# Nanobody mutations at the interface with HPr

The target is the phosphocarrier protein HPr from Bacillales.

Target sequence: MEKSFKITTAEGLHARPATILVSSVSPFTASVELLYNNKSVNLKSIMGVMAQAVPAGAVVTISANGTDAEELISKVTEVIISQGLGEEC

Starting nanobody, numbered sequentially along the chain rather than by an antibody scheme: EVQLQASGGGLVQPGGSLRLSCAASGIISSLDYVSWYRQAPGKQREVVATIFSDGGTIYQDSVEGRFTISRDMAKNTVYLQMNSLKPEDTAVYFCNAFRISPGIDEYWGQGTQVTVSS

Predicted structure:
């Protein structure tokens, strides 16, 4: 299950936005990846997310696979919008 | 170069409290943020709480209001105060830290077991 977002934070997915995202998906059992610039990283890894260096205005795709993947995508979408990290595309 | 030592785990009844400590061998202020992770048997490691160099904090939903992450600069230590513990909090707890500049460096501590059972 996948959903795409435009990152709107001025610093992109810097340490604090990255930590917010990872924390939101960490409790789920589904595997989850963040896709940017033809690279995927484990969205449960703060190190991995920061290493992608996602800039402001970038479009990323979150892809989840597992029994709770739908709930995971719903939660991360809620967090992205409510925390002002981005917009659905 | 930076080494982290986690301690303070133990056996506690539901509703109890524990305080975990993560002591750093280097100056804790040189780390951009420190996180507590936990891993229950057969589960993936999950982030529980994070404290940033500016004192800001982020918590996983399941622990917000029950756990408090804090930092003591004089003792070069990060704490996780765990209140209202539940059996679902049973896990090995690890501390993790990052230094972002000049490059991204990640550090892990040894785990400390927390067991919550009646």
């Amino acid at each position: 299950m996948e959903k795409s977002f435009k990152i709107t934070t001025a610093e992109g997915l810097h340490a604090r936005p990255a930590t917010i995202l990872v924390s939101s998906v960490s409790p789920f059992t589904a595997s989850v990846e963040l896709l940017y610039n033809n690279k995927s990283v484990n969205l449960k890894s703060i190190m991995g997310v920061m290493a992608q260096a996602v800039p402001a205005g970038a479009v990323v795709t979150i892809s989840a696979n597992g029994t709770d993947a739908e709930e995971l995508i719903s939660k991360v979408t809620e967090v992205i919008i409510s925390q002002g990290l981005g917009e659905e595309c | 170069e930076v080494q982290l030592q986690a301690s303070g785990g133990g056996l506690v009844q539901p509703g109890g409290s524990l305080r975990l400590s993560c002591a750093a061998s280097g100056i804790i202020s040189s780390l951009d943020y420190v996180s507590w992770y936990r891993q229950a048997p057969g589960k993936q490691r999950e982030v529980v709480a994070t404290i940033f160099s500016d004192g800001g904090t982020i918590y996983q939903d399941s622990v917000e209001g029950r756990f408090t992450i804090s930092r003591d600069m004089a003792k070069n230590t990060v704490y996780l105060q765990m209140n209202s513990l539940k059996p679902e909090d049973t896990a090995v707890y690890f501390c993790n830290a990052f230094r972002i500049s000049p490059g991204i460096d990640e550090y892990w501590g040894q785990g400390t077991q927390v067991t919550v059972s009646s």

All structures and effects on binding described here came from computational prediction, not from measurements at the bench.

## Trial 1: G56->N

The mutation G56->N, in CDR2 of the nanobody, was predicted to be neutral. The original glycine had only grazed target R16. The asparagine lay against target M47 instead, but the nanobody as a whole had docked differently, so this was not simply an extra contact added to the old interface. A new contact in a new pose need not mean an improvement, and the starting design remained the parent.

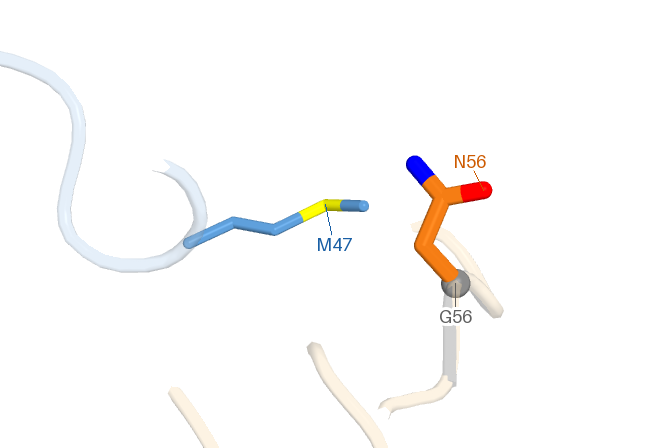
G56->N near target M47, with the old binder laid onto the new pose; in the close-ups the old side chain is gray, the new one orange and target residues blue. Throughout, dashed lines are the polar contacts of just the one model drawn; the discussion ignores those that don't recur across predictions.

## Trial 2: F52->Y

F52->Y, also in CDR2, was predicted to diminish binding. In the parent, the phenylalanine ring rested on R16 and T19, in a helix of the target. With tyrosine there, no reliable pose was obtained. Tyrosine differs only by a hydroxyl group, which needs room and either water or a hydrogen-bonding partner, and this site may have offered neither. The parent kept F52.

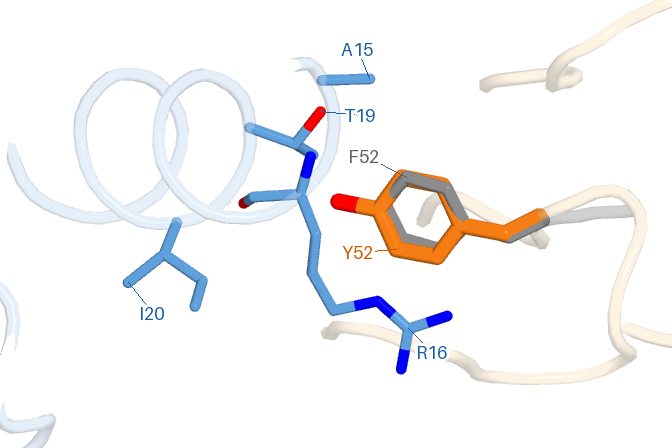
F52->Y, with the variant laid onto the parent's pose beside target A15, R16, T19 and I20.

## Trial 3: I58->V and I104->M

With I58->V in CDR2 and I104->M in CDR3, the modelled interaction got stronger. The valine, although smaller, kept the isoleucine's contacts with target T19 and I20. At position 104, isoleucine had packed against target M47 and M50, and methionine retained these while also reaching A51.

Methionine is long, unbranched and flexible, which could help it settle along this nonpolar helical surface. Because the mutations came together, however, this trial alone could not assign the gain to either. Both were carried forward in the new parent.

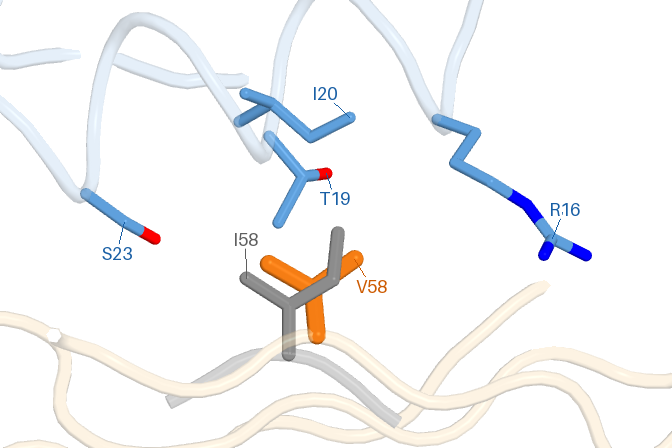
I58->V, shown with target R16, T19, I20 and S23.

## Trial 4: F52->Y

Made in the new parent, F52->Y was predicted to be strongly deleterious. The phenylalanine in this background contacted target A15 as well as R16 and T19, and the tyrosine variant again could not be placed with confidence. Seeing a loss in two backgrounds supported the inference that the site had no good place for the hydroxyl. A substitution that looks conservative can still be costly at a closely fitted position. The mutation was discarded.

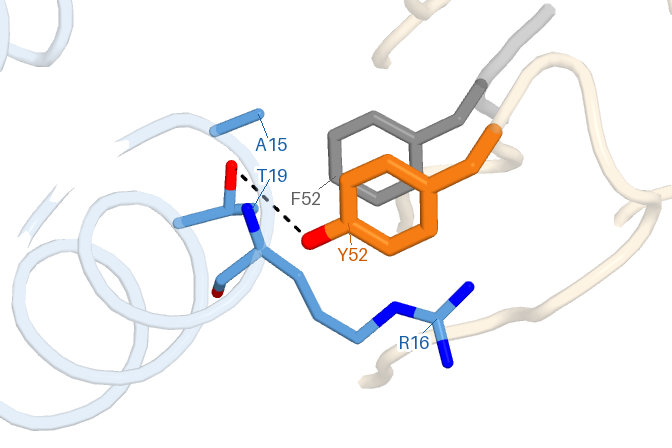
F52->Y, shown with target A15, R16 and T19.

## Trial 5: V58->W

The CDR2 mutation V58->W was predicted to diminish binding sharply. Valine had sat against target T19 and I20, whereas the tryptophan variant had no dependable docking arrangement. Both valine and isoleucine had fitted here, so the much larger, rigid indole probably exceeded the space beside the helix. Extra hydrophobic surface is useful only where there is room for it. V58 stayed in the parent.

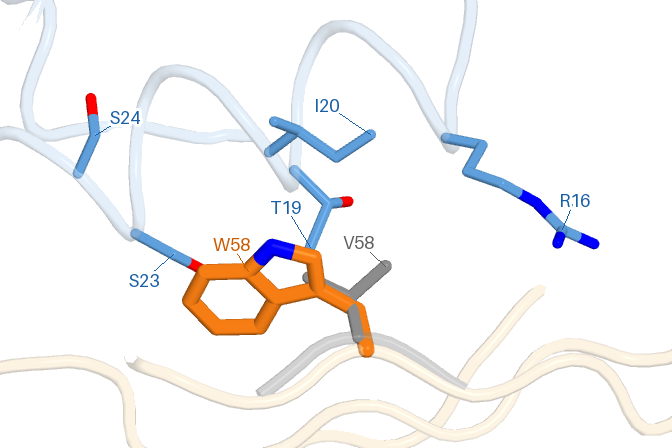
V58->W, with the variant laid onto the parent's pose beside target R16, T19, I20, S23 and S24.

## Trial 6: Y33->F

Y33->F, in CDR1, made the modelled interaction much stronger. The parent's tyrosine had packed against target I46 and M50. Phenylalanine kept those contacts and also met A15, which the tyrosine had touched in the starting design but no longer did in this parent.

All of these target side chains are nonpolar. Removing the hydroxyl plausibly spared the cost of burying a polar group among them and let the ring sit more snugly. The F33 variant became the parent.

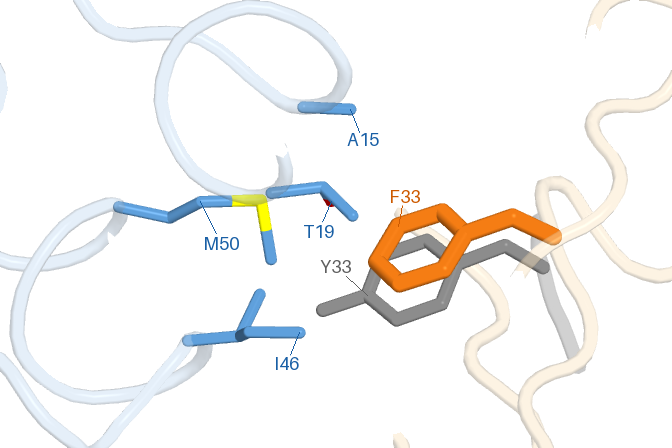
Y33->F, shown with target A15, T19, I46 and M50.

## Trial 7: D54->M

For D54->M in CDR2, the predicted effect was strongly deleterious. The aspartate had formed a salt bridge with target R16, and the methionine variant yielded no trustworthy pose. An uncharged side chain cannot pair with arginine's guanidinium group as a carboxylate does, so losing that pairing was the likely cause. The nanobody appeared to hold R16 in complementary ways, by charge through D54 and by packing through F52. The aspartate was retained.

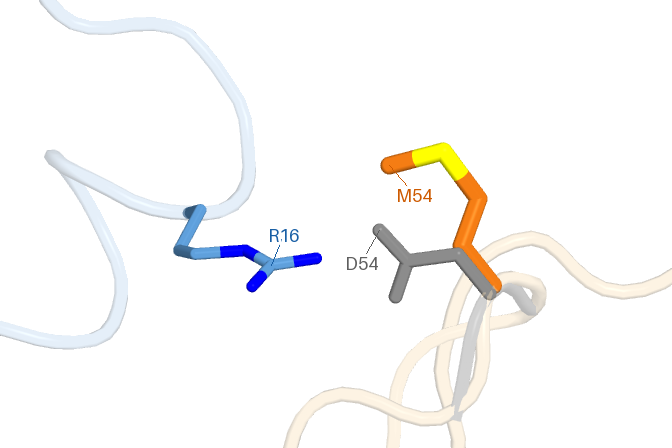
D54->M, with the variant laid onto the parent's pose beside target R16.

## Trial 8: F33->I and F52->Q

Combining F33->I in CDR1 with F52->Q in CDR2 was predicted to diminish binding greatly. In the parent, F33 had covered target A15, I46 and M50, while F52 had covered A15, R16 and T19. The double mutant's placement was too uncertain for contacts to be assigned.

Isoleucine is nonpolar but lacks a ring's broad face, and glutamine is flexible and polar. Either change, or both, could have undone the packing around target A15. Neither was carried forward.

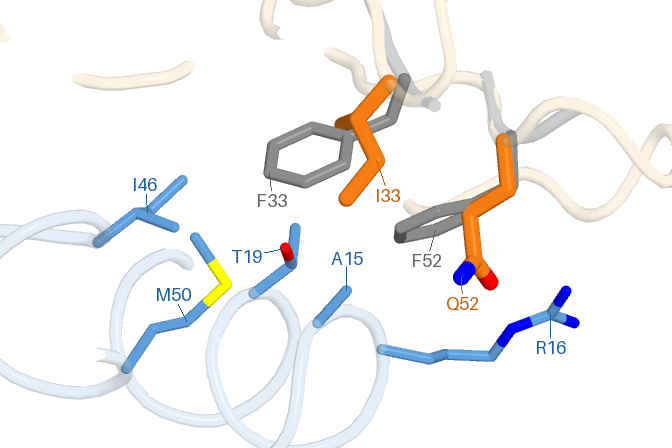
F33->I and F52->Q, with the variant laid onto the parent's pose beside target A15, R16, T19, I46 and M50.

## Trial 9: F33->P

The modelled interaction got weaker with F33->P. Where phenylalanine had packed against target A15, I46 and M50, proline made only glancing contact with A15 and T19. Its small ring folds back onto the backbone and presumably could not span the gap to I46 and M50. Proline also restricts backbone geometry, which may have added to the cost. The parent was unchanged.

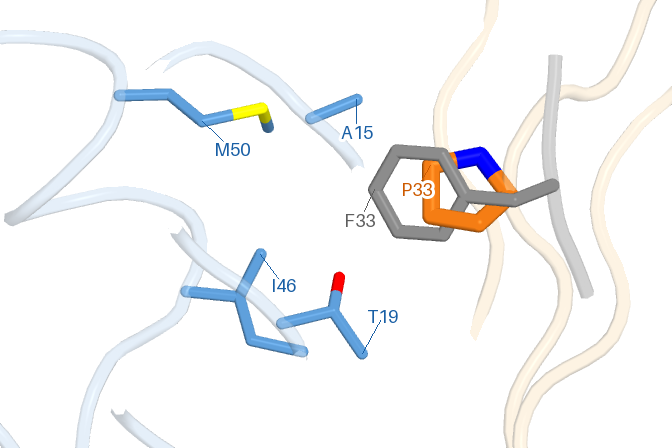
F33->P, shown with target A15, T19, I46 and M50.

## Trial 10: F33->Y and I100->M

The pair F33->Y in CDR1 and I100->M in CDR3 was predicted to be highly deleterious. Tyrosine kept the contact with target I46 but lost those with A15 and M50. At position 100, isoleucine had only brushed target H14, A15 and M50, and methionine packed properly against M50. Elsewhere, nanobody F98 lost its contact with target I46.

Trial 6 had already favored phenylalanine over tyrosine at position 33, making the restored hydroxyl the likelier source of the loss. The effect of M100 alone remained unknown, and both mutations were dropped.

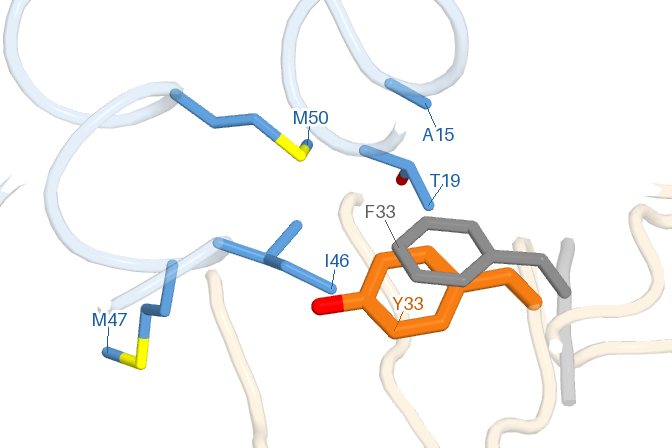
F33->Y in the double mutant, shown with target A15, T19, I46, M47 and M50.

## Trial 11: F33->N and I100->Y

Together, F33->N and I100->Y were predicted to diminish binding. The small, polar asparagine only skimmed target A15 and no longer reached I46 or M50. Y100 lay against target M50 more fully than isoleucine had, while nanobody M104 lost its contact with target A51.

The missing ring at position 33 may have outweighed any gain at position 100, although the two effects were not separated. The contacts did not explain why this pair was less costly than the previous one. The parent stayed as it was.

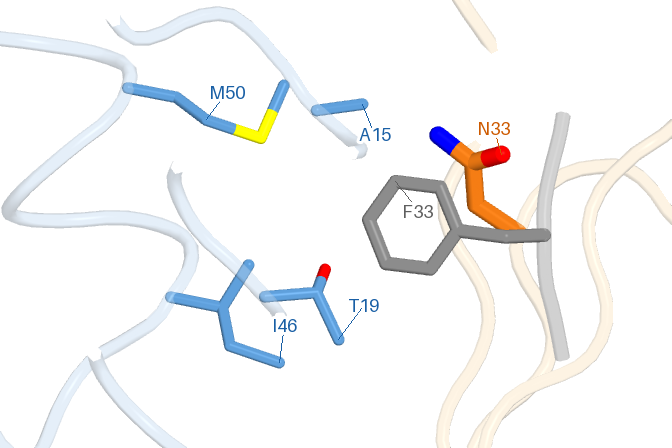
F33->N in the double mutant, shown with target A15, T19, I46 and M50.

## Trial 12: V58->I

V58->I, which restored the starting residue in CDR2, was predicted to be neutral. Isoleucine packed against target T19 and I20 just as valine had, suggesting that either compact, branched side chain suited the site.

This reversal also shed light on trial 3. If the two residues were similarly interchangeable in that earlier background, the gain there probably came from I104->M. The parent kept V58.

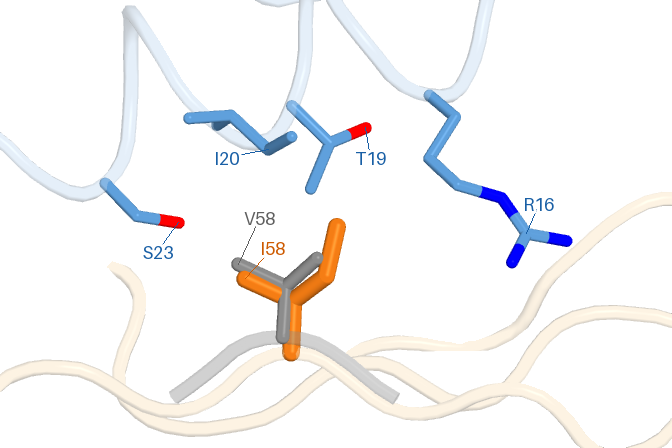
V58->I, shown with target R16, T19, I20 and S23.

## Trial 13: F33->R

With F33->R, the modelled interaction got far weaker. Phenylalanine's contacts with target A15, I46 and M50 gave way to a complex with no well-defined pose. Arginine has ample length, but its charged tip is costly to remove from water, and this nonpolar patch offered no acidic partner. Along with the other variants at position 33, the result suggested a need for both bulk and nonpolar character. F33 was kept.

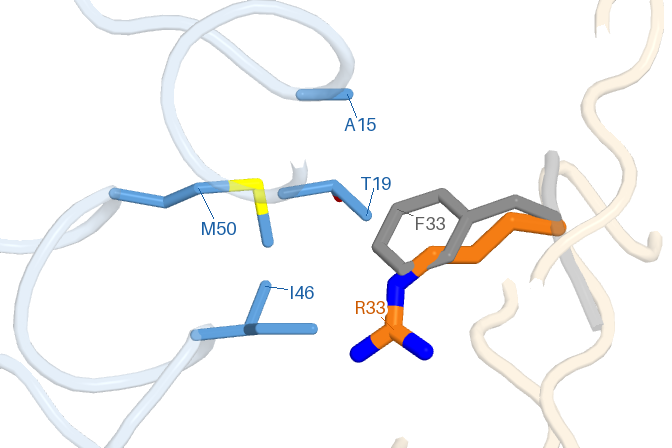
F33->R, with the variant laid onto the parent's pose beside target A15, T19, I46 and M50.

## Trial 14: M104->K

The CDR3 mutation M104->K was predicted to be deleterious. Methionine had packed against target M47, M50 and A51, whereas lysine touched the same residues only lightly. Nanobody F98 also lost its contact with target I46.

Lysine resembles methionine in being long and flexible, but its charged end favors water, which may have drawn it away from the nonpolar surface. Reach alone did not seem sufficient, and the parent retained M104.

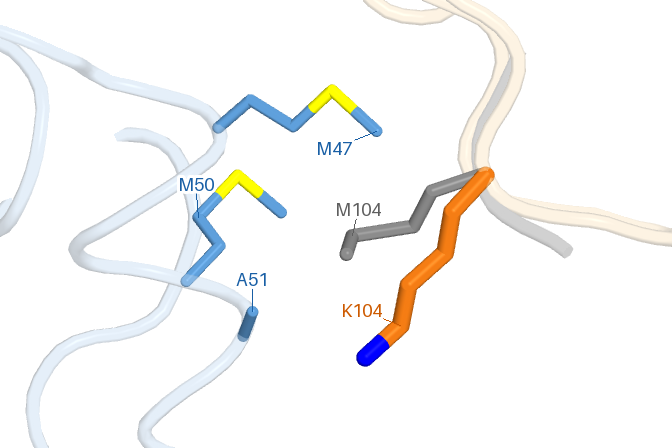
M104->K, shown with target M47, M50 and A51.

## Trial 15: I100->L

I100->L, in CDR3, was predicted to boost binding. Isoleucine's marginal contacts with target H14, A15 and M50 were replaced by firm packing against M50. The two residues are isomers, but leucine branches one carbon farther from the backbone, which probably put its methyl groups in a better position to meet the methionine.

M100 and Y100 had also reached target M50, but each had been accompanied by a change at position 33. Here the mutation at position 100 was tested alone, so the gain could be credited to it. This variant became the parent.

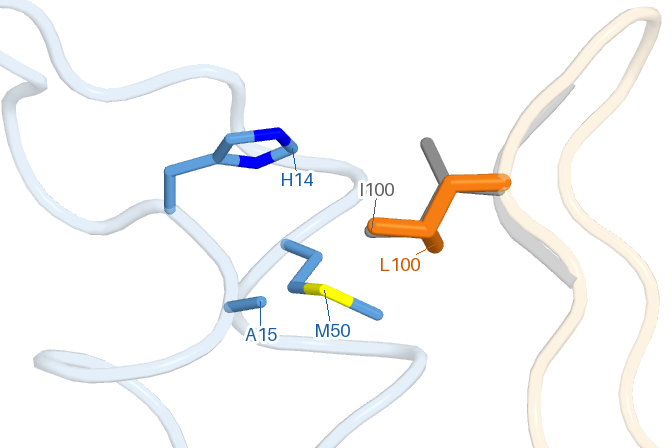
I100->L, shown with target H14, A15 and M50.

## Trial 16: F98->W and M104->F

Introducing F98->W and M104->F, both in CDR3, made the modelled interaction much weaker. F98 had packed against target I46, M47 and M50, but tryptophan kept only M47. M104 had contacted target M47, M50 and A51, but phenylalanine kept only M50.

The bulkier side chains thus covered less of the target. They may have crowded each other or been too rigid to follow the surface, and the loss could not be assigned to either one. Neither was adopted.

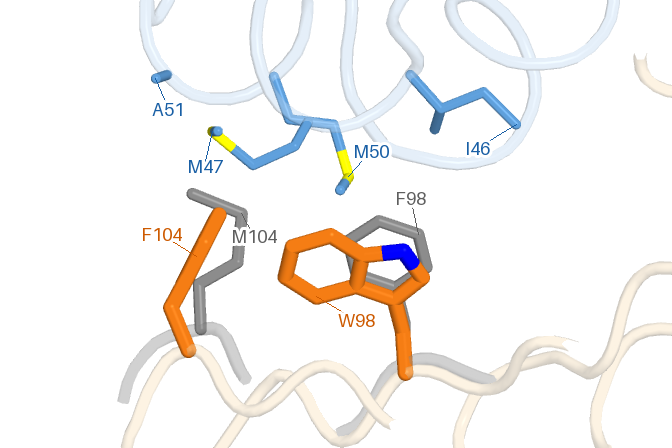
F98->W and M104->F, shown with target I46, M47, M50 and A51.

## The final design and what HPr asks of a binder

The best design overall was the parent from trial 15, carrying Y33->F, I58->V, I100->L and I104->M. Its interface was modelled with confidence, and it was predicted to bind much more strongly than the starting nanobody.

Final sequence: EVQLQASGGGLVQPGGSLRLSCAASGIISSLDFVSWYRQAPGKQREVVATIFSDGGTVYQDSVEGRFTISRDMAKNTVYLQMNSLKPEDTAVYFCNAFRLSPGMDEYWGQGTQVTVSS

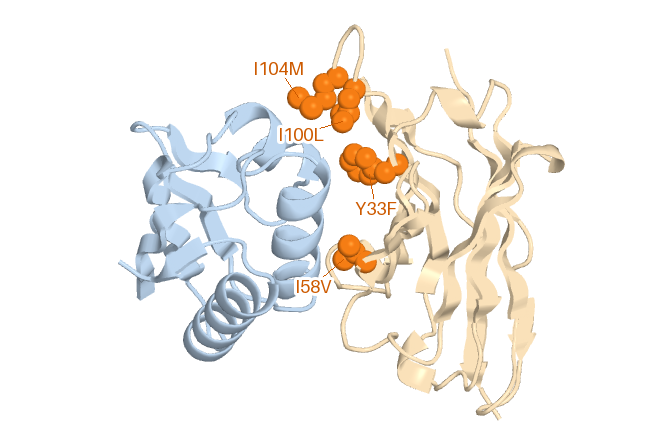
The whole final complex, with the target in pale blue, the binder in pale orange and the side chains that differ from the start as orange spheres.

The predictions favored well-fitted nonpolar side chains over the target patch formed by A15, I46, M47, M50 and A51. Nanobody position 33 did best with phenylalanine, position 100 with leucine and position 104 with methionine, while F98 lay across target I46, M47 and M50. Along the target helix bearing R16, T19 and I20, they favored phenylalanine at nanobody position 52, an aspartate at 54 to pair with R16, and valine or isoleucine at 58.

Other nanobody residues contributed contacts that were never tested by mutation. In the framework, Q44 hydrogen-bonded to target K44, D61 formed a salt bridge with K75, and V47 packed against V22 and S23 while making a backbone hydrogen bond to S26. Nanobody E46, T50, Q60 and E106 rested on target S26, T19, P27 and M47, respectively.

The predictions argued against a ring hydroxyl at nanobody position 33 or 52, proline or arginine at 33, lysine at 104, and loss of the charge at 54. They also disfavored tryptophan at 58 and the joint enlargement of 98 and 104. On this surface, they favored small refinements of shape that kept the nonpolar contacts close and the salt bridge to target R16 intact.